The target is a bAvd-like domain-containing protein from the Parcubacteria group, and the sequence used may be a single domain of it.

Target sequence: MKEEKKEAPIYLKFYLLIKELDKMVENFPKHQKYTLGNQTLEMAWDCIDLVIEANNASFYQKKHKISELSDCFDKLKIRLRMSQELGLISTGQFAHIQSEYMSEIGEMIGGWWKWSLDPKNNKKIISYEYI

The site is almost entirely helical. Target Tyr11, Tyr15, Trp45, Ile48, Val51 and Ile52 offer aromatic and aliphatic surface, while Glu42, Asp46 and Asp49 form an acidic stretch and Lys19 supplies a positive charge.

The binder is an antibody Fv, numbered sequentially along each chain.

Starting design: VH: QVQLVQSGAEVKKPGASVKVSCKASGYSGVNNAIHWVRQAPGQGLEWIGYIRLISGKTYYNQKFKNRVTMTRDTSTSTAYMELSRLRSEDTAVYYCARLPFLLISDPDNEAIWGQGTTLTVSS VL: DIQMTQSPSSLSASVGDRVTITCKASQSLGMFGGNALNWYQQKPGKAPKLLIYAASTLESGVPSRFSGSGSGTDFTLTISPVQAEDFATYYCQQTKQKPYTFGAGTKLELK

The predicted pose of the binder on its target:
């Protein structure tokens, strides 16, 4: 089990992911670039927006916004998998994205969601540490 | 280098509409939102809203919600802001901008402002 | 909406002075371990120029005589020493939540 450390904020992980995806999508064939490619980039941008919205939400609204983020993240995962299955990104590129970004982001969202459900945290005005 | 170049000055009568363009050039794939900000003569800055160039997704300041429409053309990397039912108090310089949204130092998080488009609304 | 209150609305200074401009937000601007507060300089007929983002971080190319400080709801822009090219209007802006509101501005004039 990895030692828990302070990591980059989740919005920064998404931002760095977007920078890598932008380079990959630039190399898509034109018709996929302007469809699946742009859709994938927009899902990642939507995730950043939802991170910000969840962070700023009132205590009672946070879990709902985190659930929206989780749904958006799942849609991003599907599009990345499809990009790999269609040969638009290589298996190596997909593995890199999974190991450097998607696995950690998924854990952060899951932990944030669990934190938002804990009755003790519902009584406090505190920030989730990973945000 | 990212640049934002806006359309030229406009003179309009009350009740008309205006459509201002903002062409983005250079690398902008990471921070793709174009914000619109206006400044009436002798007044401060007022945020109108933004549009994301790739998706066309918009957010408008409630103050303008029924009078502003933002669109874009992805093939030319151009954002548009249309303001309808113009009044004399809409006389202002209208700026498009890329604004920093991250709390980090990154070239793609730097502010870029268009040169401004002057709108005069008068009889 | 987050209200941004700048003070003073104007001030006069001589070259070489130290000036301080304040900005107060109606809610905390704390976000992601920092503060979502920008400072801009605007000269007549020109677009605003970003000086400081994240409350205290200088934008590339901005002279070190500009500094930002503060956290939560209270923020300060300091210019020391004031130079001839610094006579302008200064705006704060919050980017914590939409709409991304600006302060009303502070005009710095030559005494």
């Amino acid at each position: 089990m990895k030692e828990e450390k302070k990591e980059a904020p989740i919005y920064l992980k998404f931002y760095l992911l977007i920078k890598e995806l932008d380079k990959m999508v630039e190399n898509f064939p034109k018709h996929q670039k302007y469809t699946l490619g742009n859709q994938t980039l927009e899902m990642a941008w939507d995730c950043i927006d939802l991170v910000i919205e969840a962070n700023n939400a009132s205590f009672y609204q946070k879990k709902h916004k985190i659930s929206e983020l989780s749904d958006c993240f799942d849609k991003l995962k599907i599009r990345l998998r499809m990009s790999q299955e269609l040969g638009l990104i290589s298996t190596g590129q997909f593995a890199h994205i999974q190991s450097e970004y998607m696995s950690e982001i998924g854990e952060m969202i899951g932990g944030w969601w669990k934190w938002s459900l804990d009755p003790k945290n519902n009584k406090k005005i505190i920030s989730y540490e990973y945000i | 280098q990212v640049q934002l170049v806006q359309s030229g000055a406009e003179v309009k009568k009350p009740g008309a509409s205006v459509k201002v363009s903002c062409k983005a050039s250079g690398y902008s794939g990471v921070n793709n939102a174009i914000h619109w900000v206006r400044q009436a003569p002798g007044q401060g800055l007022e945020w109108i809203g933004y549009i994301r160039l790739i998706s066309g997704k918009t957010y408008y300041n409630q103050k303008f919600k029924n009078r502003v429409t933002m669109t874009r053309d992805t093939s030319t990397s151009t954002a548009y802001m249309e303001l309808s039912r113009l009044r004399s108090e809409d006389t202002a310089v209208y700026y498009c901008a890329r604004l920093p949204f991250l709390l980090i130092s990154d070239p793609d998080n730097e502010a870029i402002w268009g040169q401004g488009t002057t709108l005069t609304v008068s009889s | 909406d987050i209200q941004m209150t700048q003070s003073p609305s104007s001030l006069s200074a001589s070259v070489g002075d130290r000036v301080t401009i304040t900005c107060k937000a109606s809610q905390s601007l704390g976000m992601f371990g920092g503060n979502a507060l920008n400072w801009y300089q605007q000269k007549p007929g020109k677009a605003p120029k970003l000086l400081i983002y994240a409350a205290s971080t200088l934008e590339s190319g901005v002279p070190s005589r500009f500094s930002g400080s503060g956290s939560g709801t209270d923020f300060t822009l300091t210019i020391s020493p004031v130079q001839a090219e610094d006579f302008a209007t200064y705006y704060c802006q919050q980017t914590k939540q939409k709409p991304y509101t600006f302060g009303a501005g502070t005009k710095l004039e030559l005494k």

At the outset, CDR-H2 faces the acidic stretch, CDR-H1 and CDR-H3 meet the aromatic surface, and the light chain contributes Phe32 and Lys96. All structures and outcomes here are computed, with no measured affinities behind them. Each variant is made from, and compared with, the best design so far, called the reference.

## Heavy-chain Ile54Gly

Ile54Gly in CDR-H2 leaves predicted affinity about level and is not kept. The isoleucine rests against target Asn38, whereas glycine only grazes Asn38 and Glu42. Heavy-chain Val30 and Asn32 also stop packing against target Trp45. The isoleucine side chain therefore seems to contribute little.

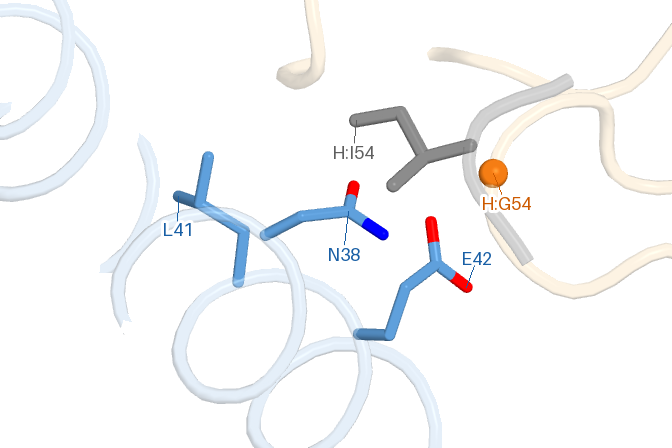
Heavy-chain Ile54Gly, with the old side chain in gray, the new residue in orange, and target Asn38, Leu41 and Glu42 in blue. Throughout, dashed lines are the polar contacts of just the one model drawn; the text goes by what most predictions agree on, which may be fewer bonds.

## Light-chain Gln97Asn

With Gln97Asn in CDR-L3, the modelled interaction is essentially unchanged, and the reference stands. A marginal contact with target Asn56 becomes a hydrogen bond. Elsewhere, heavy-chain Val30 reaches target Asp22, while it and heavy-chain Asn32 lose their packing against target Trp45. The new bond comes with no net benefit.

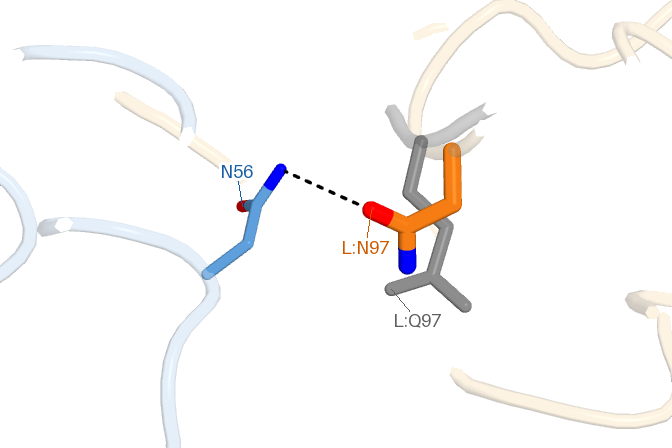
Light-chain Gln97Asn beside target Asn56.

## Light-chain Phe32Leu

Predicted affinity falls with Phe32Leu in CDR-L1, so phenylalanine stays. Its ring contacts target Tyr11, Val51, Ile52, Asn55 and Ile131. Leucine retains only Tyr11 from that set, adding a backbone hydrogen bond to it and a contact with target Pro9. The smaller side chain apparently cannot span the same patch.

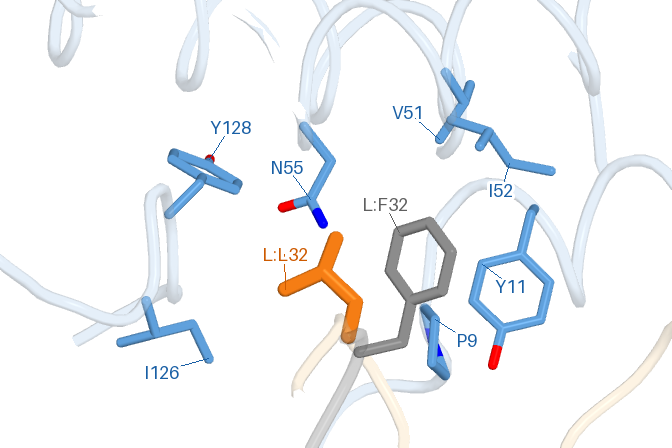
Light-chain Phe32Leu among target Pro9, Tyr11, Val51, Ile52, Asn55, Ile126 and Tyr128.

## Light-chain Gly30Ser

Gly30Ser in CDR-L1 is roughly neutral for predicted affinity and is set aside. Neither residue makes a lasting contact with the target, which fits the result. Heavy-chain Val30 again loses its packing against target Trp45 without evident cost.

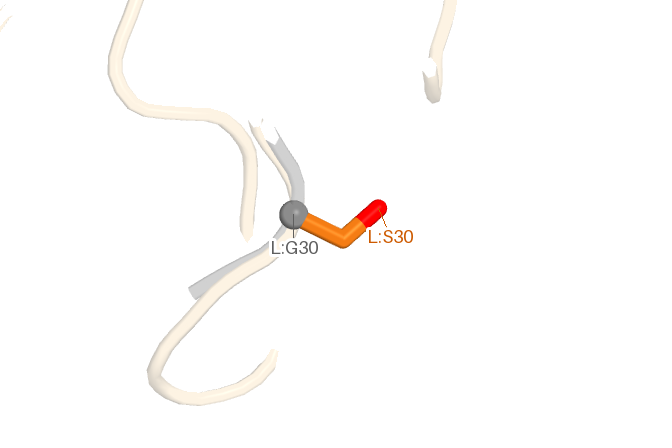
Light-chain Gly30Ser, with no target residue near enough to be drawn.

## Heavy-chain Val30Ile

Val30Ile in CDR-H1 brings a predicted gain and becomes the reference. Valine lies against target Tyr15, Lys19 and Trp45, with a backbone hydrogen bond to Trp45. Isoleucine keeps Tyr15 and Lys19 but exchanges Trp45 for Ile18 and Asp22, suggesting that its extra carbon fits better along this helix.

Other contacts shift too. Heavy-chain Arg52 now packs against target Glu42, and heavy-chain Ile104 against target Tyr11. Heavy-chain Asn32 leaves target Trp45, and target Tyr15 loses its packing with heavy-chain Leu102 and its hydrogen bond to heavy-chain Asp106.

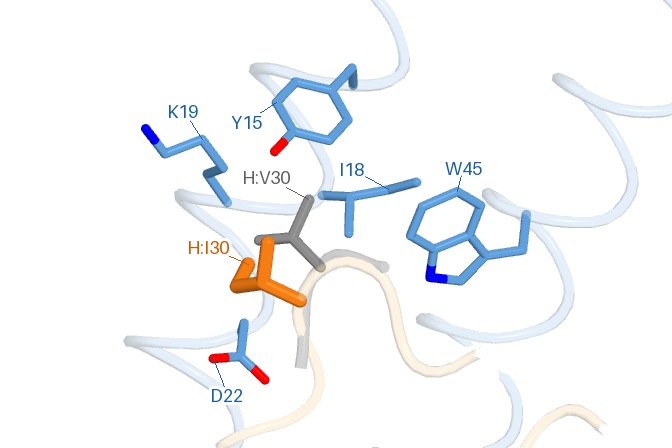
Heavy-chain Val30Ile with target Tyr15, Ile18, Lys19, Asp22 and Trp45.

## Heavy-chain Asp106Trp

Asp106Trp in CDR-H3 causes a large predicted loss and is dropped. Aspartate sits against target Tyr15 and forms a salt bridge with Lys19. Tryptophan keeps the Tyr15 contact and adds target Leu16, but cannot pair with the lysine's charge. Heavy-chain Ile30 also loses target Ile18. Added hydrophobic surface seems a poor exchange for the salt bridge.

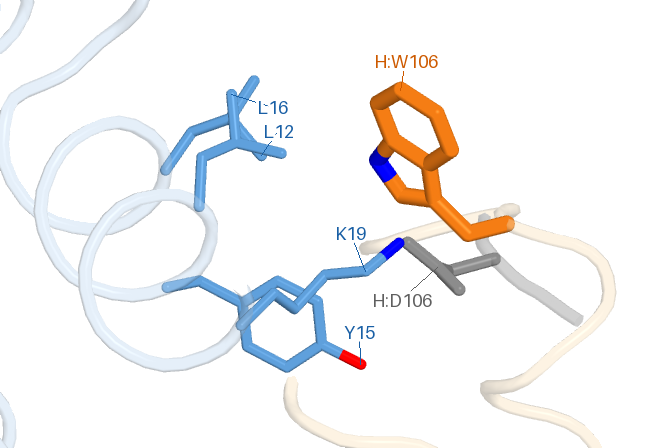
Heavy-chain Asp106Trp near target Leu12, Tyr15, Leu16 and Lys19.

## Light-chain Phe32Tyr

The modelled interaction gets much weaker with Phe32Tyr, and the reference is retained. Tyrosine still meets target Tyr11, Val51 and Asn55 and adds Pro9, but gives up Ile52 and Ile131. Heavy-chain Arg52 also stops packing against target Glu42. The added hydroxyl may be hard to accommodate in this largely nonpolar patch. Together with the leucine result, this suggests a close fit to phenylalanine.

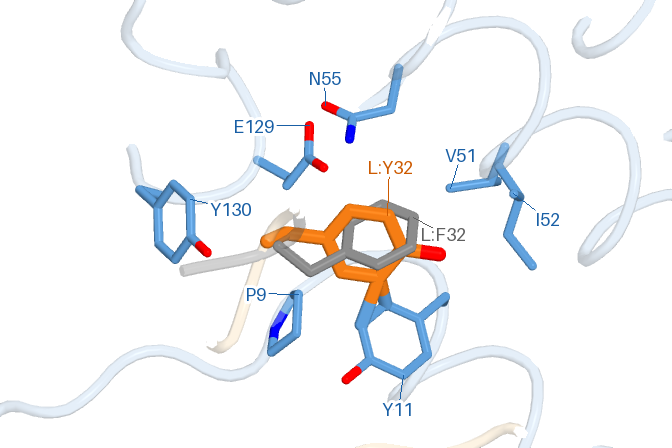
Light-chain Phe32Tyr among target Pro9, Tyr11, Val51, Ile52, Asn55, Glu129 and Tyr130.

## Heavy-chain Ile54Phe

Ile54Phe lowers predicted affinity sharply and is discarded. Both side chains lie against target Asn38 and Glu42. Heavy-chain Phe101 loses target Ile48, while heavy-chain Ile30 gains a backbone hydrogen bond to target Trp45 and heavy-chain Leu102 regains target Tyr15. These changes do not explain so large a loss, though a rigid ring may suit the polar surroundings poorly.

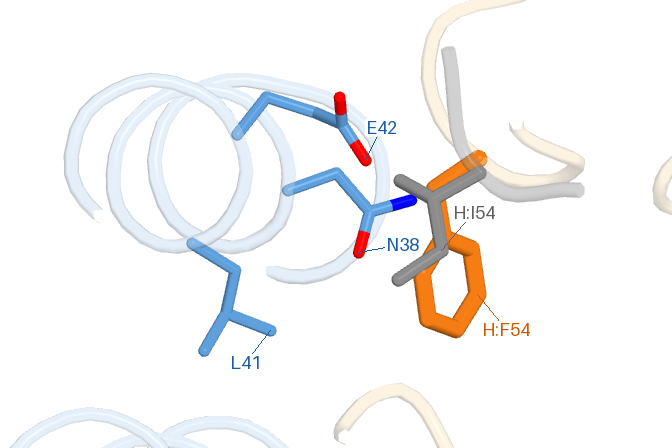
Heavy-chain Ile54Phe beside target Asn38, Leu41 and Glu42.

## Heavy-chain Phe101Ser

Phe101Ser in CDR-H3 gives a predicted loss and is not carried forward. Phenylalanine covers target Trp45, Ile48 and Ile52, whereas the small, polar serine holds no stable contact. Heavy-chain Ile54 also loses target Glu42. Uncovering the hydrophobic patch is the likely cost.

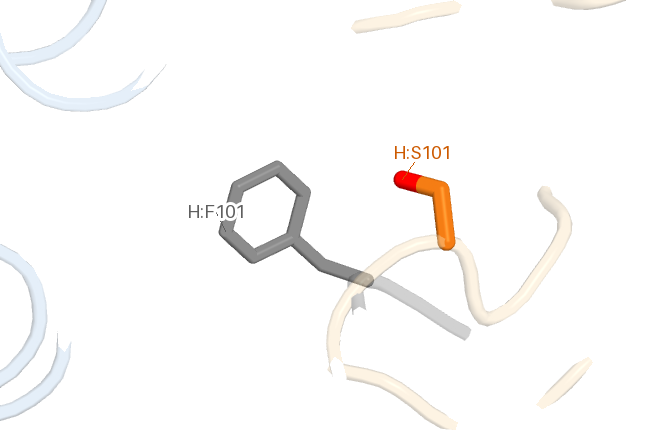
Heavy-chain Phe101Ser, with the old binder laid onto the new pose and no target residue close enough to draw.

## Heavy-chain Tyr59Phe

Predicted affinity holds steady with Tyr59Phe in CDR-H2, and tyrosine is kept. Neither ring engages the target consistently, and no other contacts change, so the hydroxyl appears dispensable.

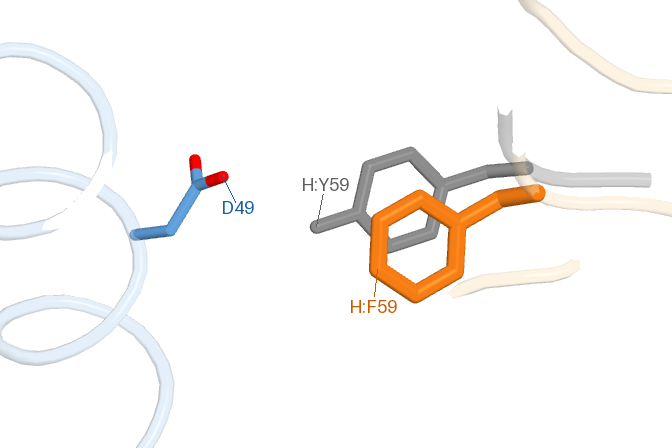
Heavy-chain Tyr59Phe with target Asp49.

## Heavy-chain Leu103Val

Leu103Val in CDR-H3 weakens the modelled interaction and is dropped. Either residue only brushes target Tyr11, so the effect is probably indirect, perhaps through the way a beta-branched valine shapes the loop. Heavy-chain Ile30 loses target Ile18, and target Glu42 loses its hydrogen bond with heavy-chain Asn32 and its packing with heavy-chain Arg52. A restored hydrogen bond from heavy-chain Asp106 to target Tyr15 does not appear to compensate.

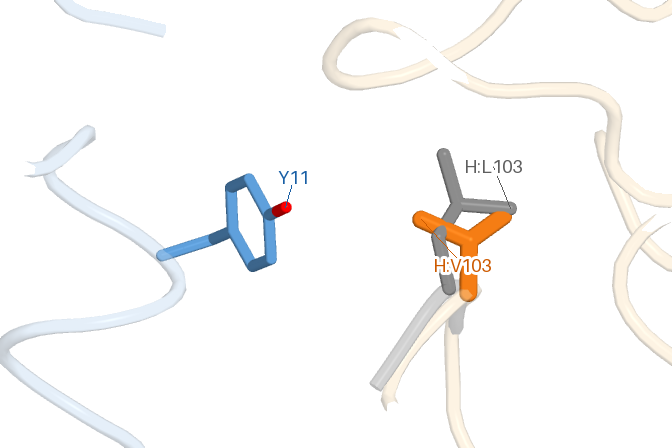
Heavy-chain Leu103Val beside target Tyr11.

## Heavy-chain Asn32Ile

A large predicted loss follows Asn32Ile in CDR-H1, so asparagine stays. In the reference it forms a hydrogen bond with target Glu42, while isoleucine finds no lasting partner. Nearby, heavy-chain Ile30 loses target Tyr15, Ile18 and Lys19, although heavy-chain Asn31 gains Trp45. The asparagine may both bind the target and help position its loop.

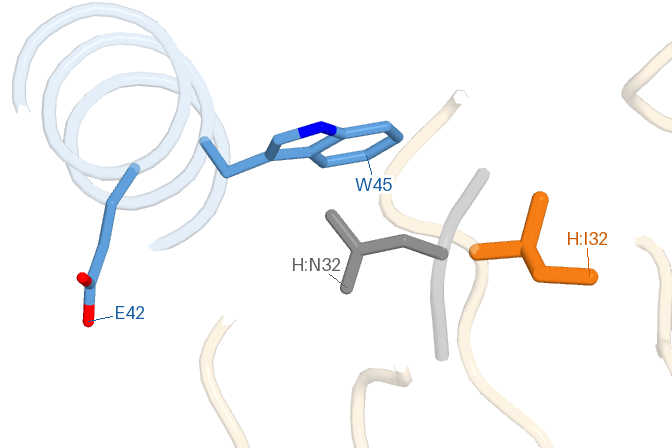
Heavy-chain Asn32Ile near target Glu42 and Trp45.

## Heavy-chain Arg52Tyr

With Arg52Tyr in CDR-H2, predicted affinity falls and the reference stands. Arginine forms salt bridges with target Glu42, Asp46 and Asp49 and lies against Glu42 and Trp45. Tyrosine engages only Asp49, through packing and a hydrogen bond.

Among other shifts, heavy-chain Asn32 and Ile54 lose target Glu42, heavy-chain Lys57 gains a salt bridge to it, and light-chain Met31 reaches target Ile52. The new contacts apparently cannot replace a positive charge central to the acidic stretch.

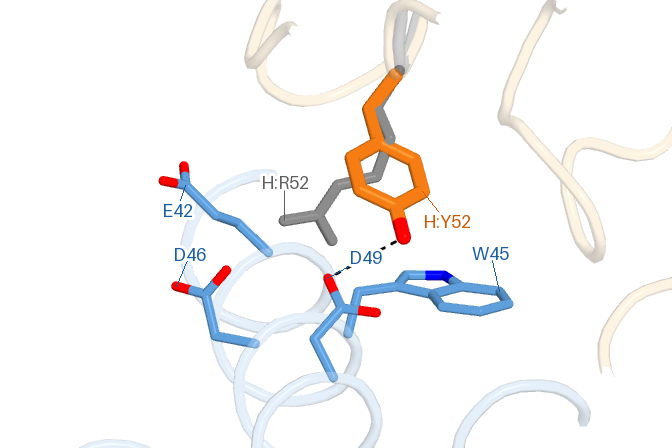
Heavy-chain Arg52Tyr with target Glu42, Trp45, Asp46 and Asp49.

## Light-chain Gly33Val

Gly33Val in CDR-L1 makes the modelled interaction much weaker and is discarded. Glycine grazes target Ile131 and valine grazes Tyr11, so direct contacts explain little. Heavy-chain Ile104 loses target Leu12, and heavy-chain Asp108 loses a salt bridge to target Lys19. The loop may need glycine's small size or backbone freedom next to light-chain Phe32.

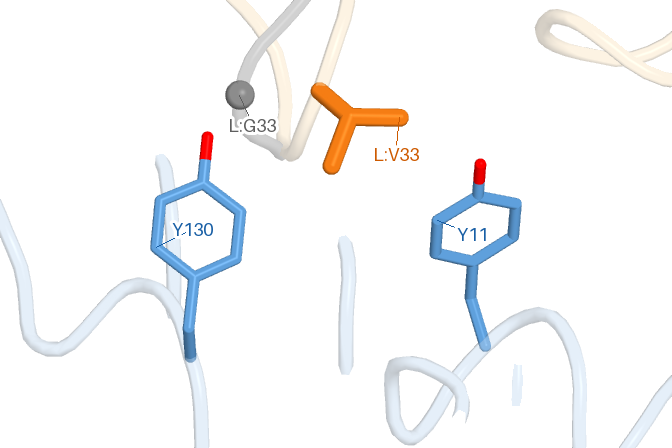
Light-chain Gly33Val near target Tyr11 and Tyr130.

## Heavy-chain Ile54Arg

Predicted affinity rises with Ile54Arg, which joins Val30Ile in the new reference. Arginine preserves the contacts with target Asn38 and Glu42, extends to Leu41 and adds a salt bridge with Glu42. A flexible, positively charged side chain plausibly supplies what glycine, isoleucine and phenylalanine cannot at this acidic edge.

Hydrogen bonds also form from the heavy-chain Ile30 backbone to target Trp45 and from heavy-chain Asp106 to target Tyr15. The predicted gain comes despite heavy-chain Ile30, Ile104 and Asp108 losing their respective contacts with target Ile18, Leu12 and Lys19.

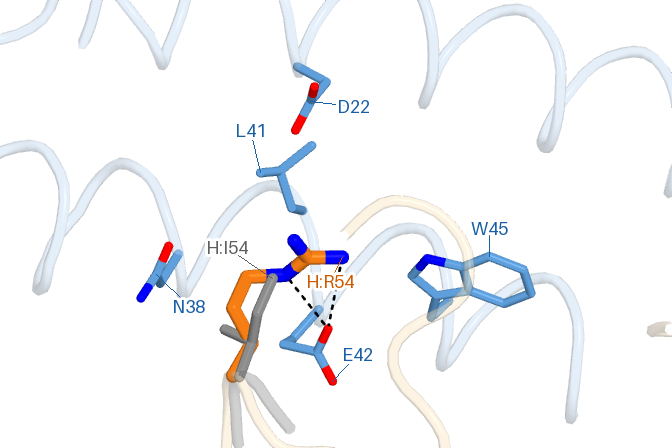
Heavy-chain Ile54Arg among target Asp22, Asn38, Leu41, Glu42 and Trp45.

## Heavy-chain Asn31Leu

Asn31Leu in CDR-H1 produces a predicted loss and is not kept. Asparagine only skims target Trp45, and leucine makes no sustained contact. Heavy-chain Arg54 loses its salt bridge with target Glu42, and heavy-chain Ile30 loses target Asp22 and its backbone hydrogen bond to Trp45. Packing increases around target Trp45 and Tyr15, but seemingly too little to offset those losses.

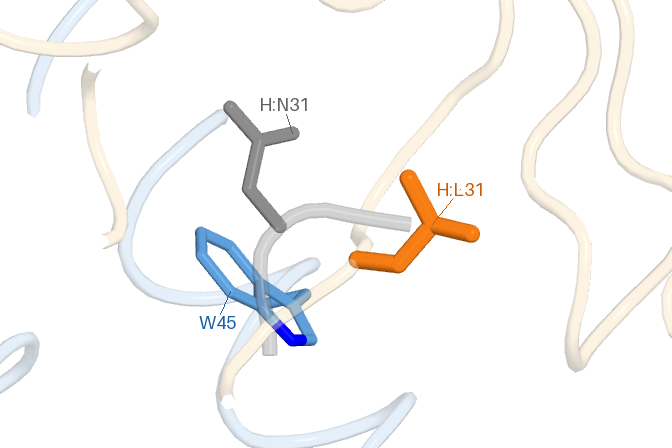
Heavy-chain Asn31Leu beside target Trp45.

## Light-chain Gln97Ala

Gln97Ala makes no appreciable difference to predicted affinity, and glutamine remains. Both residues have only slight contact with target Asn56. As with asparagine earlier, the choice of side chain seems to matter little here.

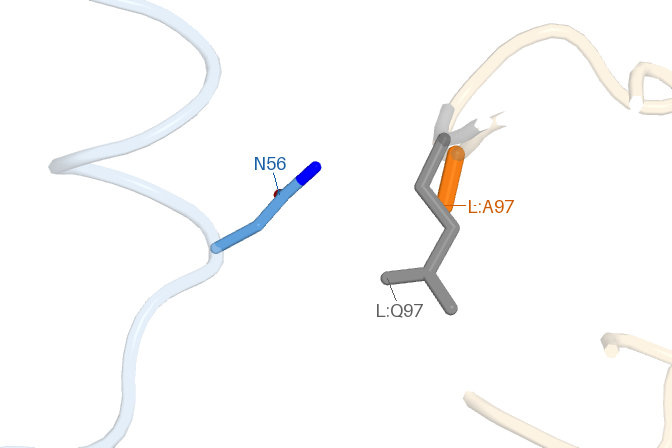
Light-chain Gln97Ala beside target Asn56.

## The resulting design

The best design overall carries the heavy-chain substitutions Val30Ile and Ile54Arg with an unchanged light chain. Its modelled interaction is much stronger than that of the starting design, and its interface is predicted with confidence.

Final design: VH: QVQLVQSGAEVKKPGASVKVSCKASGYSGINNAIHWVRQAPGQGLEWIGYIRLRSGKTYYNQKFKNRVTMTRDTSTSTAYMELSRLRSEDTAVYYCARLPFLLISDPDNEAIWGQGTTLTVSS VL: DIQMTQSPSSLSASVGDRVTITCKASQSLGMFGGNALNWYQQKPGKAPKLLIYAASTLESGVPSRFSGSGSGTDFTLTISPVQAEDFATYYCQQTKQKPYTFGAGTKLELK

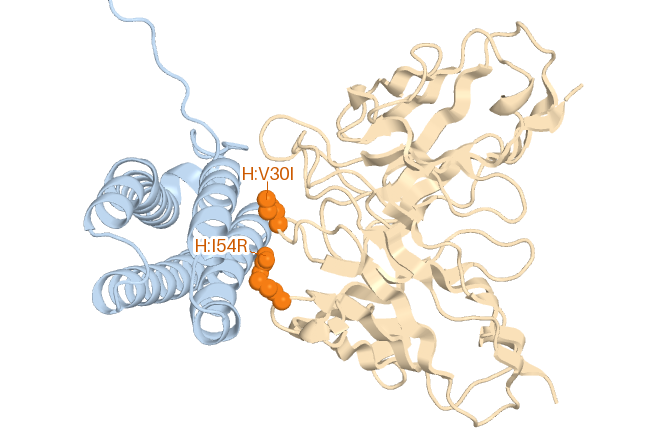
The final complex, with the target in pale blue, the binder in pale orange and the side chains that differ from the start as orange spheres.

## What the target wants from a binder

The predictions favor positive charge in CDR-H2, with heavy-chain Arg52 facing target Glu42, Asp46 and Asp49, and heavy-chain Arg54 reaching Glu42. They also favor polar heavy-chain Asn32 beside that glutamate and acidic heavy-chain Asp106 opposite target Lys19.

For packing, they favor isoleucine at heavy-chain position 30 along the target helix bearing Tyr15, Lys19 and Asp22. Phenylalanine is preferred at heavy-chain position 101, over target Trp45, Ile48 and Ile52, and at light-chain position 32, where even leucine and tyrosine bring predicted losses.

The predictions argue against large aromatic residues at heavy-chain positions 54 and 106, and against assuming that a residue with little contact is free to change. Heavy-chain Asn31 and Leu103 and light-chain Gly33 are best retained, whereas heavy-chain position 59 and light-chain positions 30 and 97 tolerate the substitutions tried, without predicted gain.